Student: The target is a DUF465 domain-containing protein from Alphaproteobacteria.

Target sequence: MPHRRISHQSLISRIATLRRRHAKIDARIDDEQRRPMPDIARLKRLKQERLGLKDAIAITRAIADRHNPDSARTG

Starting minibinder sequence: DDFLDEMFEIALLVTNIILEIQAGAGPGVYSANTISTLIARLRFYKRALERYQRENGPDSADVRFLIDVYRRLIARLEYYRDQ

Modelled complex:
Amino acid sequence: MPHRRISHQSLISRIATLRRRHAKIDARIDDEQRRPMPDIARLKRLKQERLGLKDAIAITRAIADRHNPDSARTG
Amino acid sequence: DDFLDEMFEIALLVTNIILEIQAGAGPGVYSANTISTLIARLRFYKRALERYQRENGPDSADVRFLIDVYRRLIARLEYYRDQ
């Protein structure tokens, strides 16, 4: 990853992209769970992907909040 | 705080690595040795965050968030290393 500051607007756009990917993974998990014989290994893989996306969203939001001068500071 | 800013940037970098692993069909993009090295670095940084927390007083929300994030990132990498 390049070591440079990302603008607040770029971080917001990244969050939107990550949220869309998260929703697609949610749908894939729901589809697999509805099958008569769900593939447990596939579900485990998809759930790990969802956790990774959740973490990426949380970290990106936290950085965006630190760059936003209107955000409450943490001490 | 330059230390906390660095810890956030490292966390973001690691999320990008994990997303790349996911997109490239798992750990075959990164070797188990490479992932193990990354895990060791994250464990080192997590210990540094825990020391920072002890030295700088009890309740920085950022420090608590980062410690939890590093724990979760390590767990994600362990899953992919073990695939």
């Amino acid at each position: 990853m390049p070591h440079r500051r990302i603008s607040h607007q770029s971080l917001i756009s990244r969050i939107a992209t990550l949220r869309r990917r998260h929703a697609k993974i949610d749908a894939r998990i729901d589809d697999e769970q509805r099958r008569p014989m769900p593939d447990i290994a596939r579900l485990k893989r998809l759930k790990q992907e969802r956790l990774g996306l959740k973490d990426a969203i949380a970290i990106t939001r936290a950085i965006a909040d630190r760059h936003n001068p209107d955000s409450a500071r943490t001490g | 705080d330059d230390f906390l800013d660095e810890m956030f940037e490292i966390a973001l970098l690691v999320t990008n690595i994990i997303l790349e692993i996911q997109a490239g069909a798992g750990p075959g993009v990164y070797s188990a040795n490479t992932i193990s090295t990354l895990i060791a670095r994250l464990r080192f940084y997590k210990r540094a965050l825990e020391r920072y927390q002890r030295e700088n007083g009890p309740d920085s929300a950022d420090v608590r968030f980062l410690i939890d994030v590093y724990r979760r990132l390590i767990a994600r990498l362990e899953y992919y290393r073990d695939q």

All structures of the complex are computed models, so the binding outcomes are predictions rather than measurements.

What happens with p.Leu13Glu, in the binder's first helix?

Tutor: It is expected to enhance affinity, and this variant becomes the working design. Neither leucine nor glutamate makes a steady contact with the target here, so the contacts don't explain the gain.

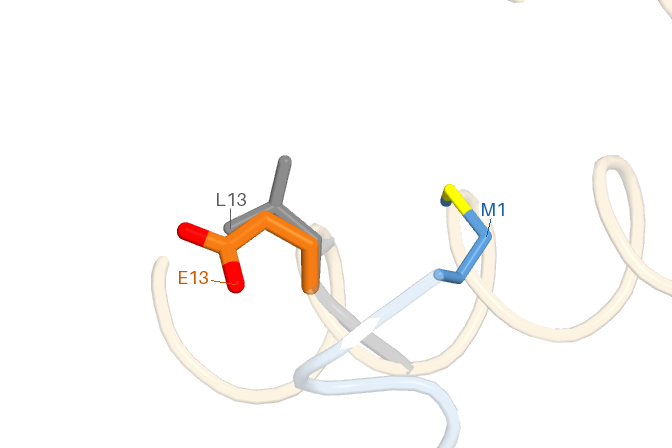
The p.Leu13Glu change near target Met1, with the old side chain in gray, the new one in orange and the target residue in blue. The close-ups each come from a single predicted structure, whose polar contacts are dashed; only those that persist from model to model count as bonds in the text.

Student: With Glu13 in place, what about p.Tyr79Phe in the third helix?

Tutor: Predicted affinity is about the same, so Tyr79 stays. Both rings lie against target Lys44 and Gln48, which suggests that the tyrosine hydroxyl adds little.

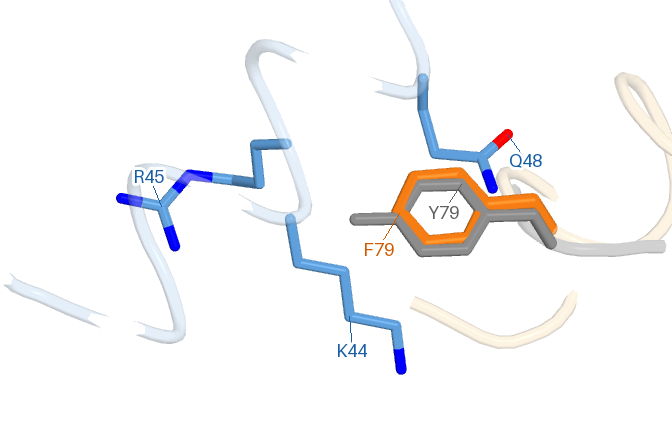
The p.Tyr79Phe change beside target Lys44, Arg45 and Gln48.

Student: And p.Tyr79Leu at the same position?

Tutor: That is strongly disfavored by the calculation. Leucine has no lasting contact with target Lys44 or Gln48, and binder Arg76 loses its hydrogen bond to that glutamine. Since phenylalanine is tolerated, the position seems to need the reach and flat face of an aromatic ring.

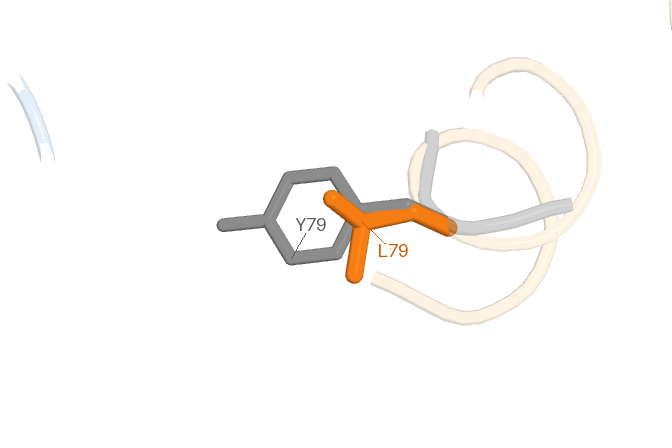
The p.Tyr79Leu change, with the old binder superimposed on the new pose.

Student: How does p.Phe8Asn fare in the first helix?

Tutor: It is expected to reduce affinity sharply. Binder Phe8 rests against target Ala62, Ile63 and Arg66, while asparagine reaches only Ile63. Other contacts go too, including the hydrogen bond from binder Gln22 to the backbone of target Gln48. A small polar amide probably cannot cover the nonpolar surface that the ring does.

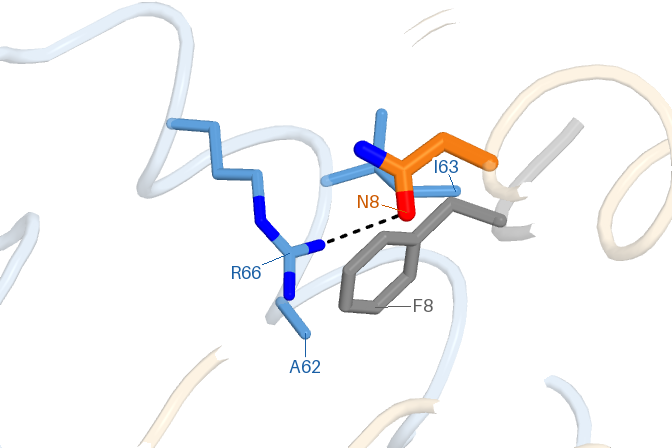
Target Ala62, Ile63 and Arg66 around p.Phe8Asn.

Student: What does p.Leu19Val do, farther along that helix?

Tutor: The calculation strongly disfavors it. Leucine meets target Leu53, whereas valine meets target Leu18. Binder Ala11 and Leu12 also lose touch with target Ile59, and binder Phe8 with target Ala62. Valine is hydrophobic too, but it is shorter and branches nearer the backbone, which may alter how the helix sits.

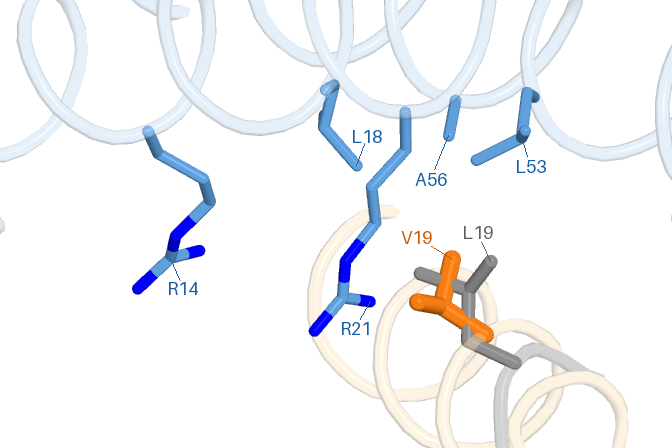
The p.Leu19Val change among target Arg14, Leu18, Arg21, Leu53 and Ala56.

Student: What is the prediction for p.Ala11Leu?

Tutor: A large reduction in affinity is expected. This first-helix alanine fits against target Ile59, but leucine only grazes it, and binder Arg72 stops packing against target Asp55. The space may be too tight for the larger side chain.

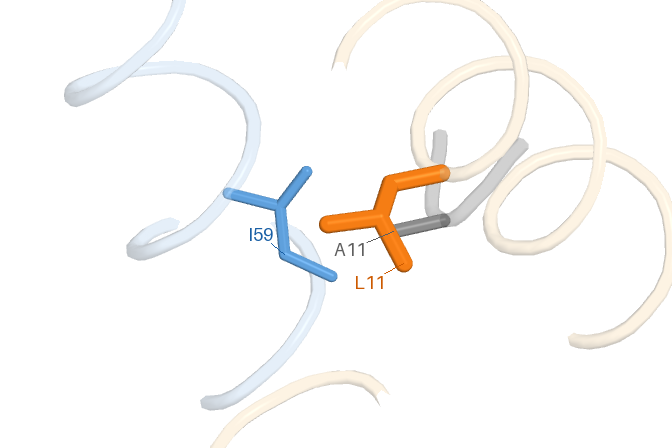
The p.Ala11Leu change next to target Ile59.

Student: And p.Asp5Tyr, near the start of the binder?

Tutor: It is heavily disfavored by the calculation. Aspartate forms a salt bridge with target Arg66; tyrosine instead leans on target His67 and hydrogen-bonds to it. Binder Leu12 gains contact with target Thr60, but binder Gln22 loses its hydrogen bond and binder Tyr79 leaves target Lys44. The new contacts apparently cannot make up for the charge pair and those distant losses.

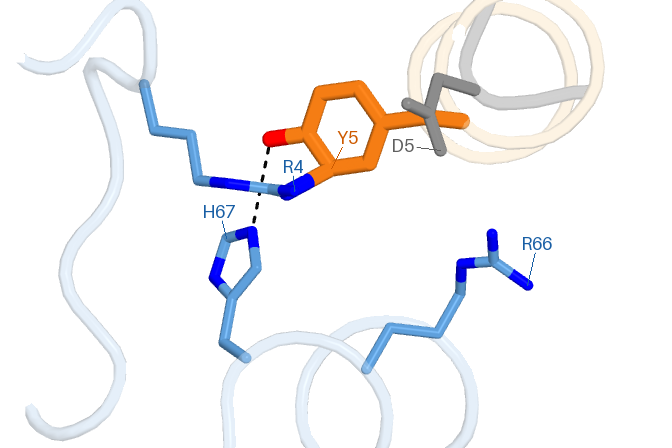
The p.Asp5Tyr change with target Arg4, Arg66 and His67.

Student: In the third helix, what comes of p.Arg72Asn?

Tutor: This change is expected to reduce affinity. Arginine lies along target Asp55 and forms a salt bridge with it, while the short, neutral asparagine hardly reaches it. Nonpolar contacts also shift: target Ile59, for instance, gains binder Phe8 but loses binder Leu12 and Val69. The missing salt bridge is a plausible cause.

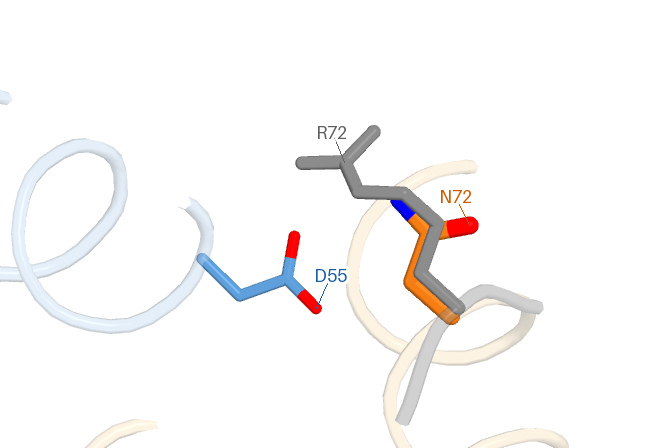
The p.Arg72Asn change opposite target Asp55.

Student: Back at binder position 11, how about p.Ala11Met?

Tutor: Methionine is expected to reduce affinity greatly. It keeps alanine's contact with target Ile59, but binder Arg72 and Arg76 lose their packing against target Asp55 and Leu51, respectively. Together with the leucine variant, this suggests that bulk here disturbs the fit of the binder's third helix.

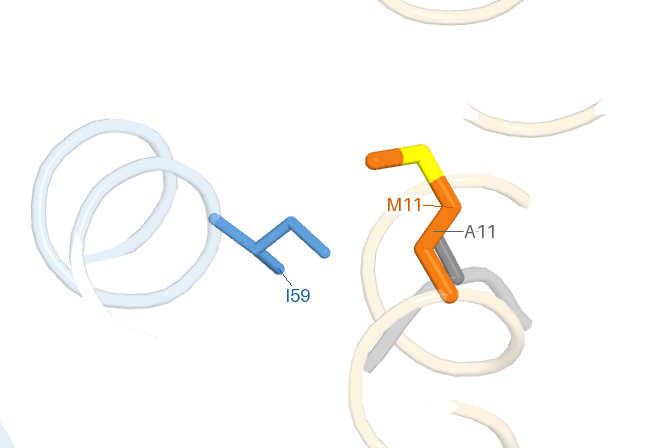
Target Ile59 beside p.Ala11Met.

Student: What about its neighbor, with p.Leu12Phe?

Tutor: That is favored by the calculation, and the working design now carries Phe12 along with Glu13. Leucine touches target Ile59 and Ile63. Phenylalanine gives up Ile59, keeps Ile63 and reaches target Ile6 and Arg14. The broader ring probably helps by bridging the target's N-terminal region and the helix bearing Ile63.

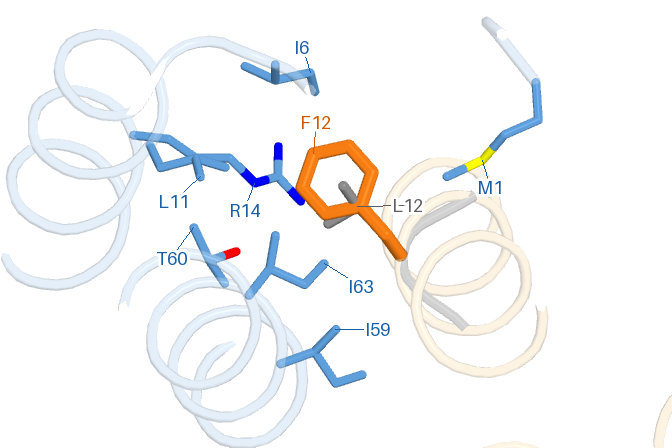
The p.Leu12Phe change amid target Ile6, Leu11, Arg14, Ile59 and Ile63.

Student: How does p.Tyr79Phe behave on this background?

Tutor: Again the calculation has no real preference, and Tyr79 remains. Phenylalanine keeps the contacts with target Lys44 and Gln48 and adds target Arg45, with no evident benefit. The ring still seems to be what matters.

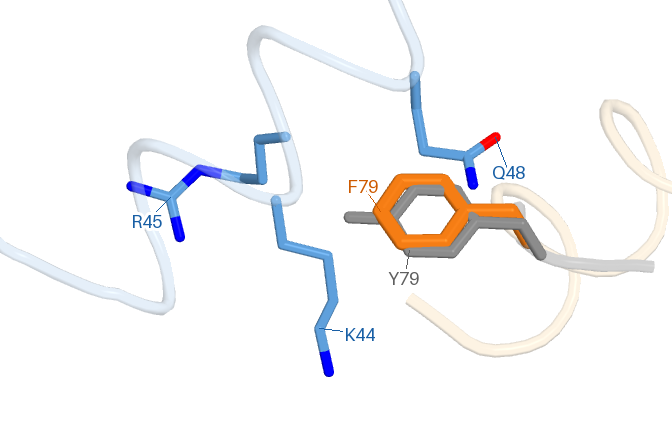
Target Lys44, Arg45 and Gln48 around p.Tyr79Phe.

Student: And p.Ala40Asp, in the second helix?

Tutor: It is expected to leave affinity about where it is, and is not adopted. Neither residue steadily touches the target, which may be why the added charge matters little.

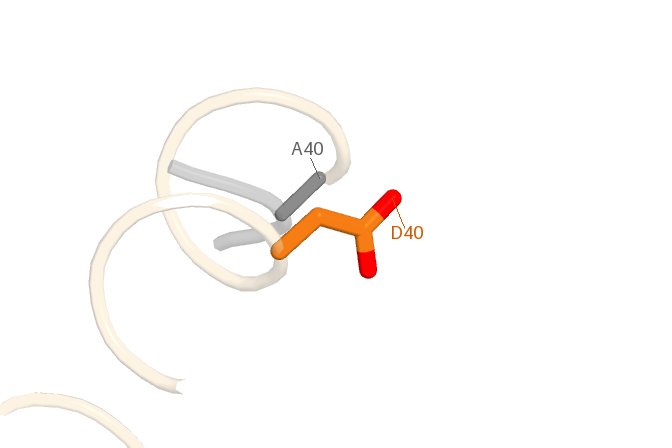
The p.Ala40Asp change, with no target residue close enough to draw.

Student: What does p.Met7Gln do in the first helix?

Tutor: It is neither favored nor disfavored, so Met7 stays. Although next to binder Phe8, neither methionine nor glutamine engages the target consistently. Adjacent residues in a helix point in different directions, so their roles can differ widely.

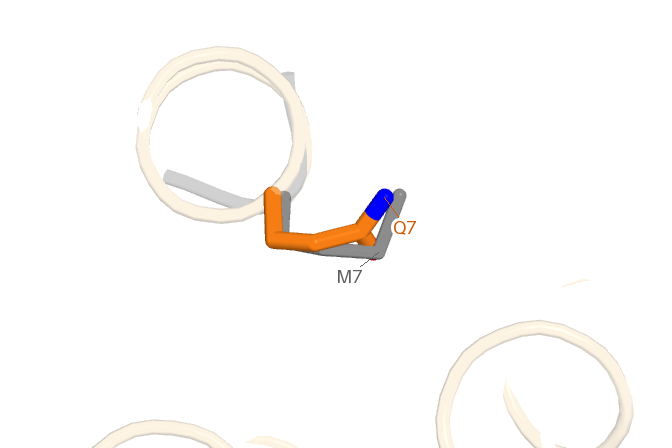
A close-up of p.Met7Gln on the binder.

Student: How about p.Glu9Val?

Tutor: No clear shift in affinity is predicted, and the working design keeps Glu9. Glutamate only brushes target Met1, Pro2, His3 and Arg5, while valine settles against Pro2. That terminal loop may be too mobile to reward a small nonpolar contact.

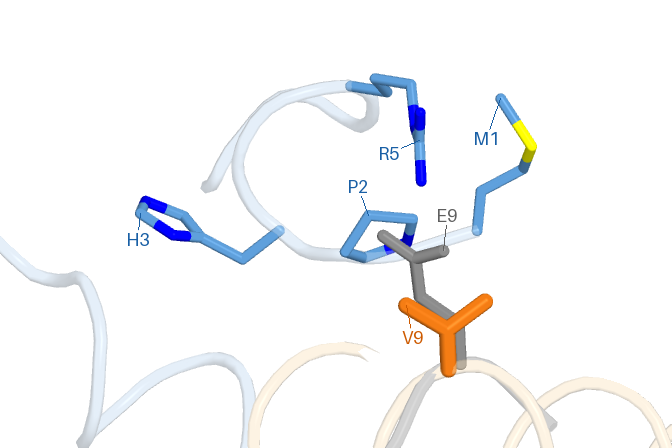
The p.Glu9Val change near target Met1, Pro2, His3 and Arg5.

Student: What happens with p.Glu13Gly?

Tutor: The calculation rates it about the same, so Glu13 is retained. In the current working design, glutamate rests against target Met1. Glycine loses that contact, which therefore seems to contribute little.

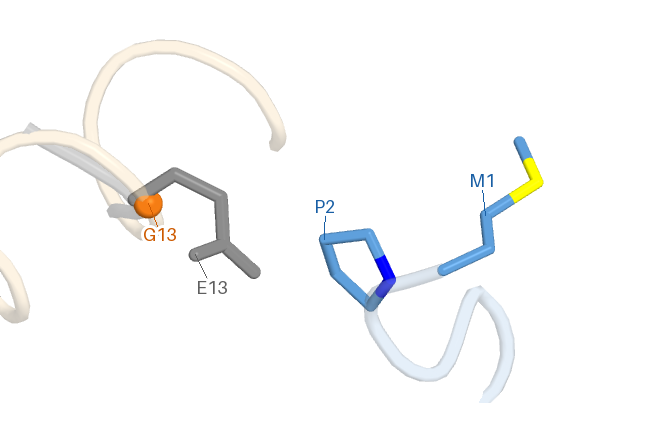
The p.Glu13Gly change beside target Met1 and Pro2.

Student: And p.Phe12Tyr?

Tutor: Expected affinity is essentially unchanged, and Phe12 stays. Tyrosine preserves the contacts with target Ile6, Arg14 and Ile63 and also meets target Leu11. Either aromatic ring appears to suit this site.

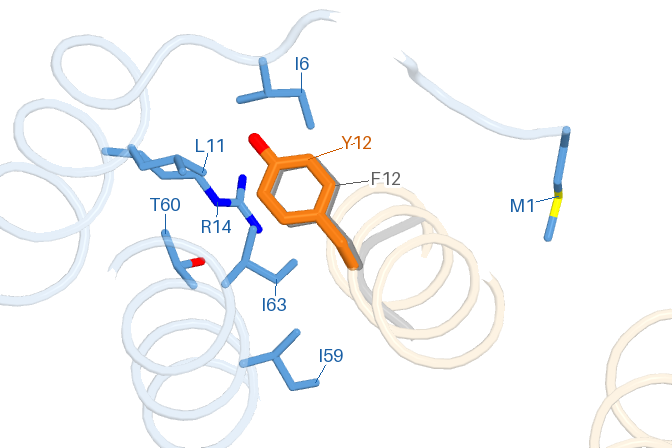
Target Ile6, Leu11, Arg14 and Ile63 around p.Phe12Tyr.

Student: Toward the end of the first helix, what about p.Gln22Thr?

Tutor: The calculation disfavors it. Both residues touch target Glu49, but threonine lacks glutamine's hydrogen bond to the backbone of target Gln48, probably because it is too short. Binder Arg76 also loses its hydrogen bond to target Gln48, and binder Leu73 its contact with target Ile59.

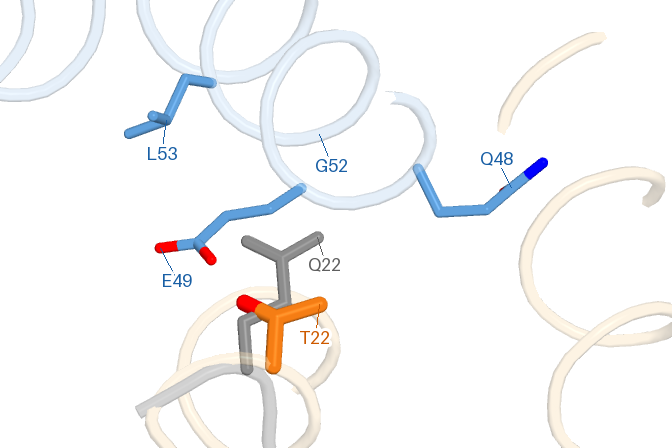
The p.Gln22Thr change with target Gln48, Glu49, Gly52 and Leu53.

Student: What follows from reversing a charge with p.Glu13Arg?

Tutor: Affinity is expected to stay similar, and Glu13 is kept. Arginine loses the contact with target Met1 and forms no steady replacement. Since glutamate, glycine and arginine fare alike, the earlier gain may owe more to removing an exposed leucine than to adding a negative charge.

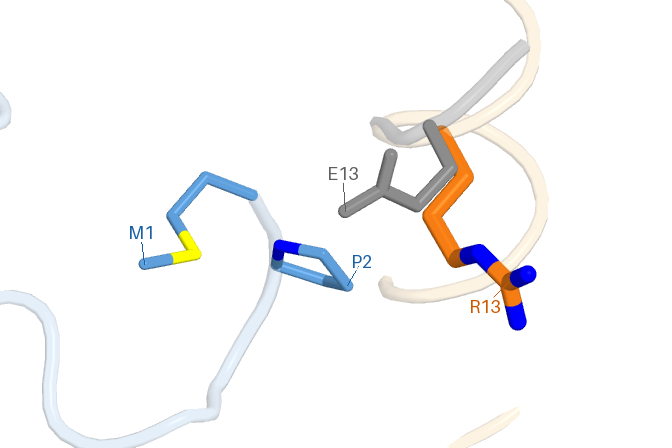
Target Met1 and Pro2 near p.Glu13Arg.

Student: And p.Asp62Trp, in the third helix?

Tutor: It comes out about even in the calculation, so Asp62 remains. Tryptophan trades the salt bridge with target Arg66 for packing against target Ala62 and Arg66, while binder Leu73 loses touch with target Ile59. The gains and losses may roughly cancel.

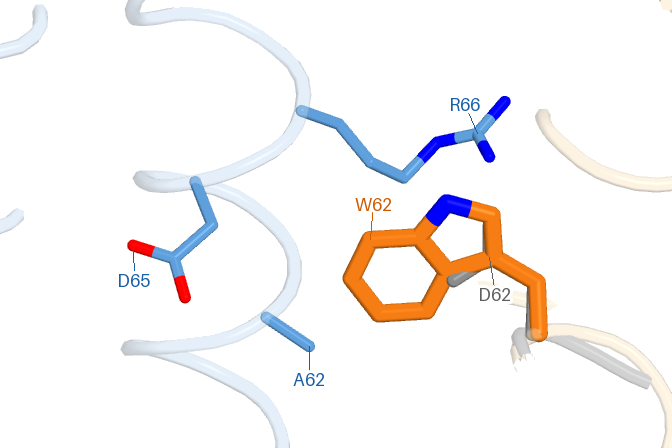
The p.Asp62Trp change beside target Ala62, Asp65 and Arg66.

Student: Which design comes out best overall?

Tutor: The one carrying p.Leu13Glu and p.Leu12Phe, which is favored by the calculation over the starting design and has a confidently predicted interface.

Final sequence: DDFLDEMFEIAFEVTNIILEIQAGAGPGVYSANTISTLIARLRFYKRALERYQRENGPDSADVRFLIDVYRRLIARLEYYRDQ

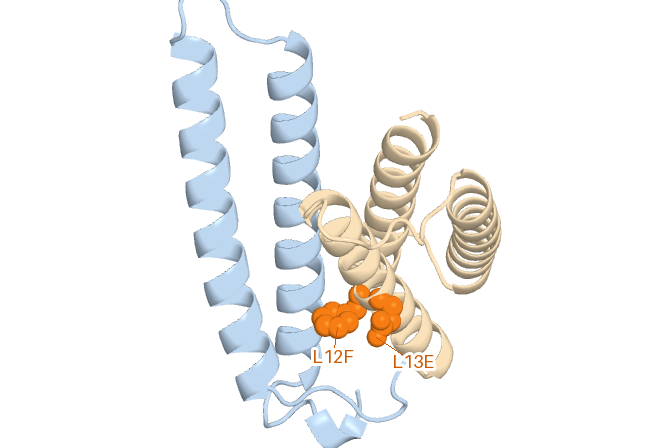
The whole final complex, with the target in pale blue, the binder in pale orange and the side chains from p.Leu13Glu and p.Leu12Phe as orange spheres.

Student: So what does this target want from a binder?

Tutor: The predictions favor a well-fitted nonpolar center built from the binder's first and third helices. Binder Ala11, Thr15, Phe65, Val69 and Leu73 gather around target Ile59, though of these only position 11 is varied, and there small alanine is preferred. Aromatic rings suit binder position 8, against target Ala62, Ile63 and Arg66; position 12, against target Ile6, Arg14 and Ile63; and position 79, against target Lys44 and Gln48. Phenylalanine and tyrosine serve about equally at the latter two. Leucine suits binder position 19, reaching target Leu18 and Leu53.

Around that center, the predictions favor polar side chains of matching charge and length: binder Asp5 for target Arg66, binder Arg72 for target Asp55, and binder Gln22 for the backbone of target Gln48. Binder positions 7, 9, 40 and 62 tolerate the changes tried, and position 13 accepts glutamate, glycine or arginine.

The calculations argue against bulk at binder position 11, leucine at 13, shorter side chains at 19 or 22, removing the rings at 8, 12 or 79, and giving up the salt bridges at 5 or 72.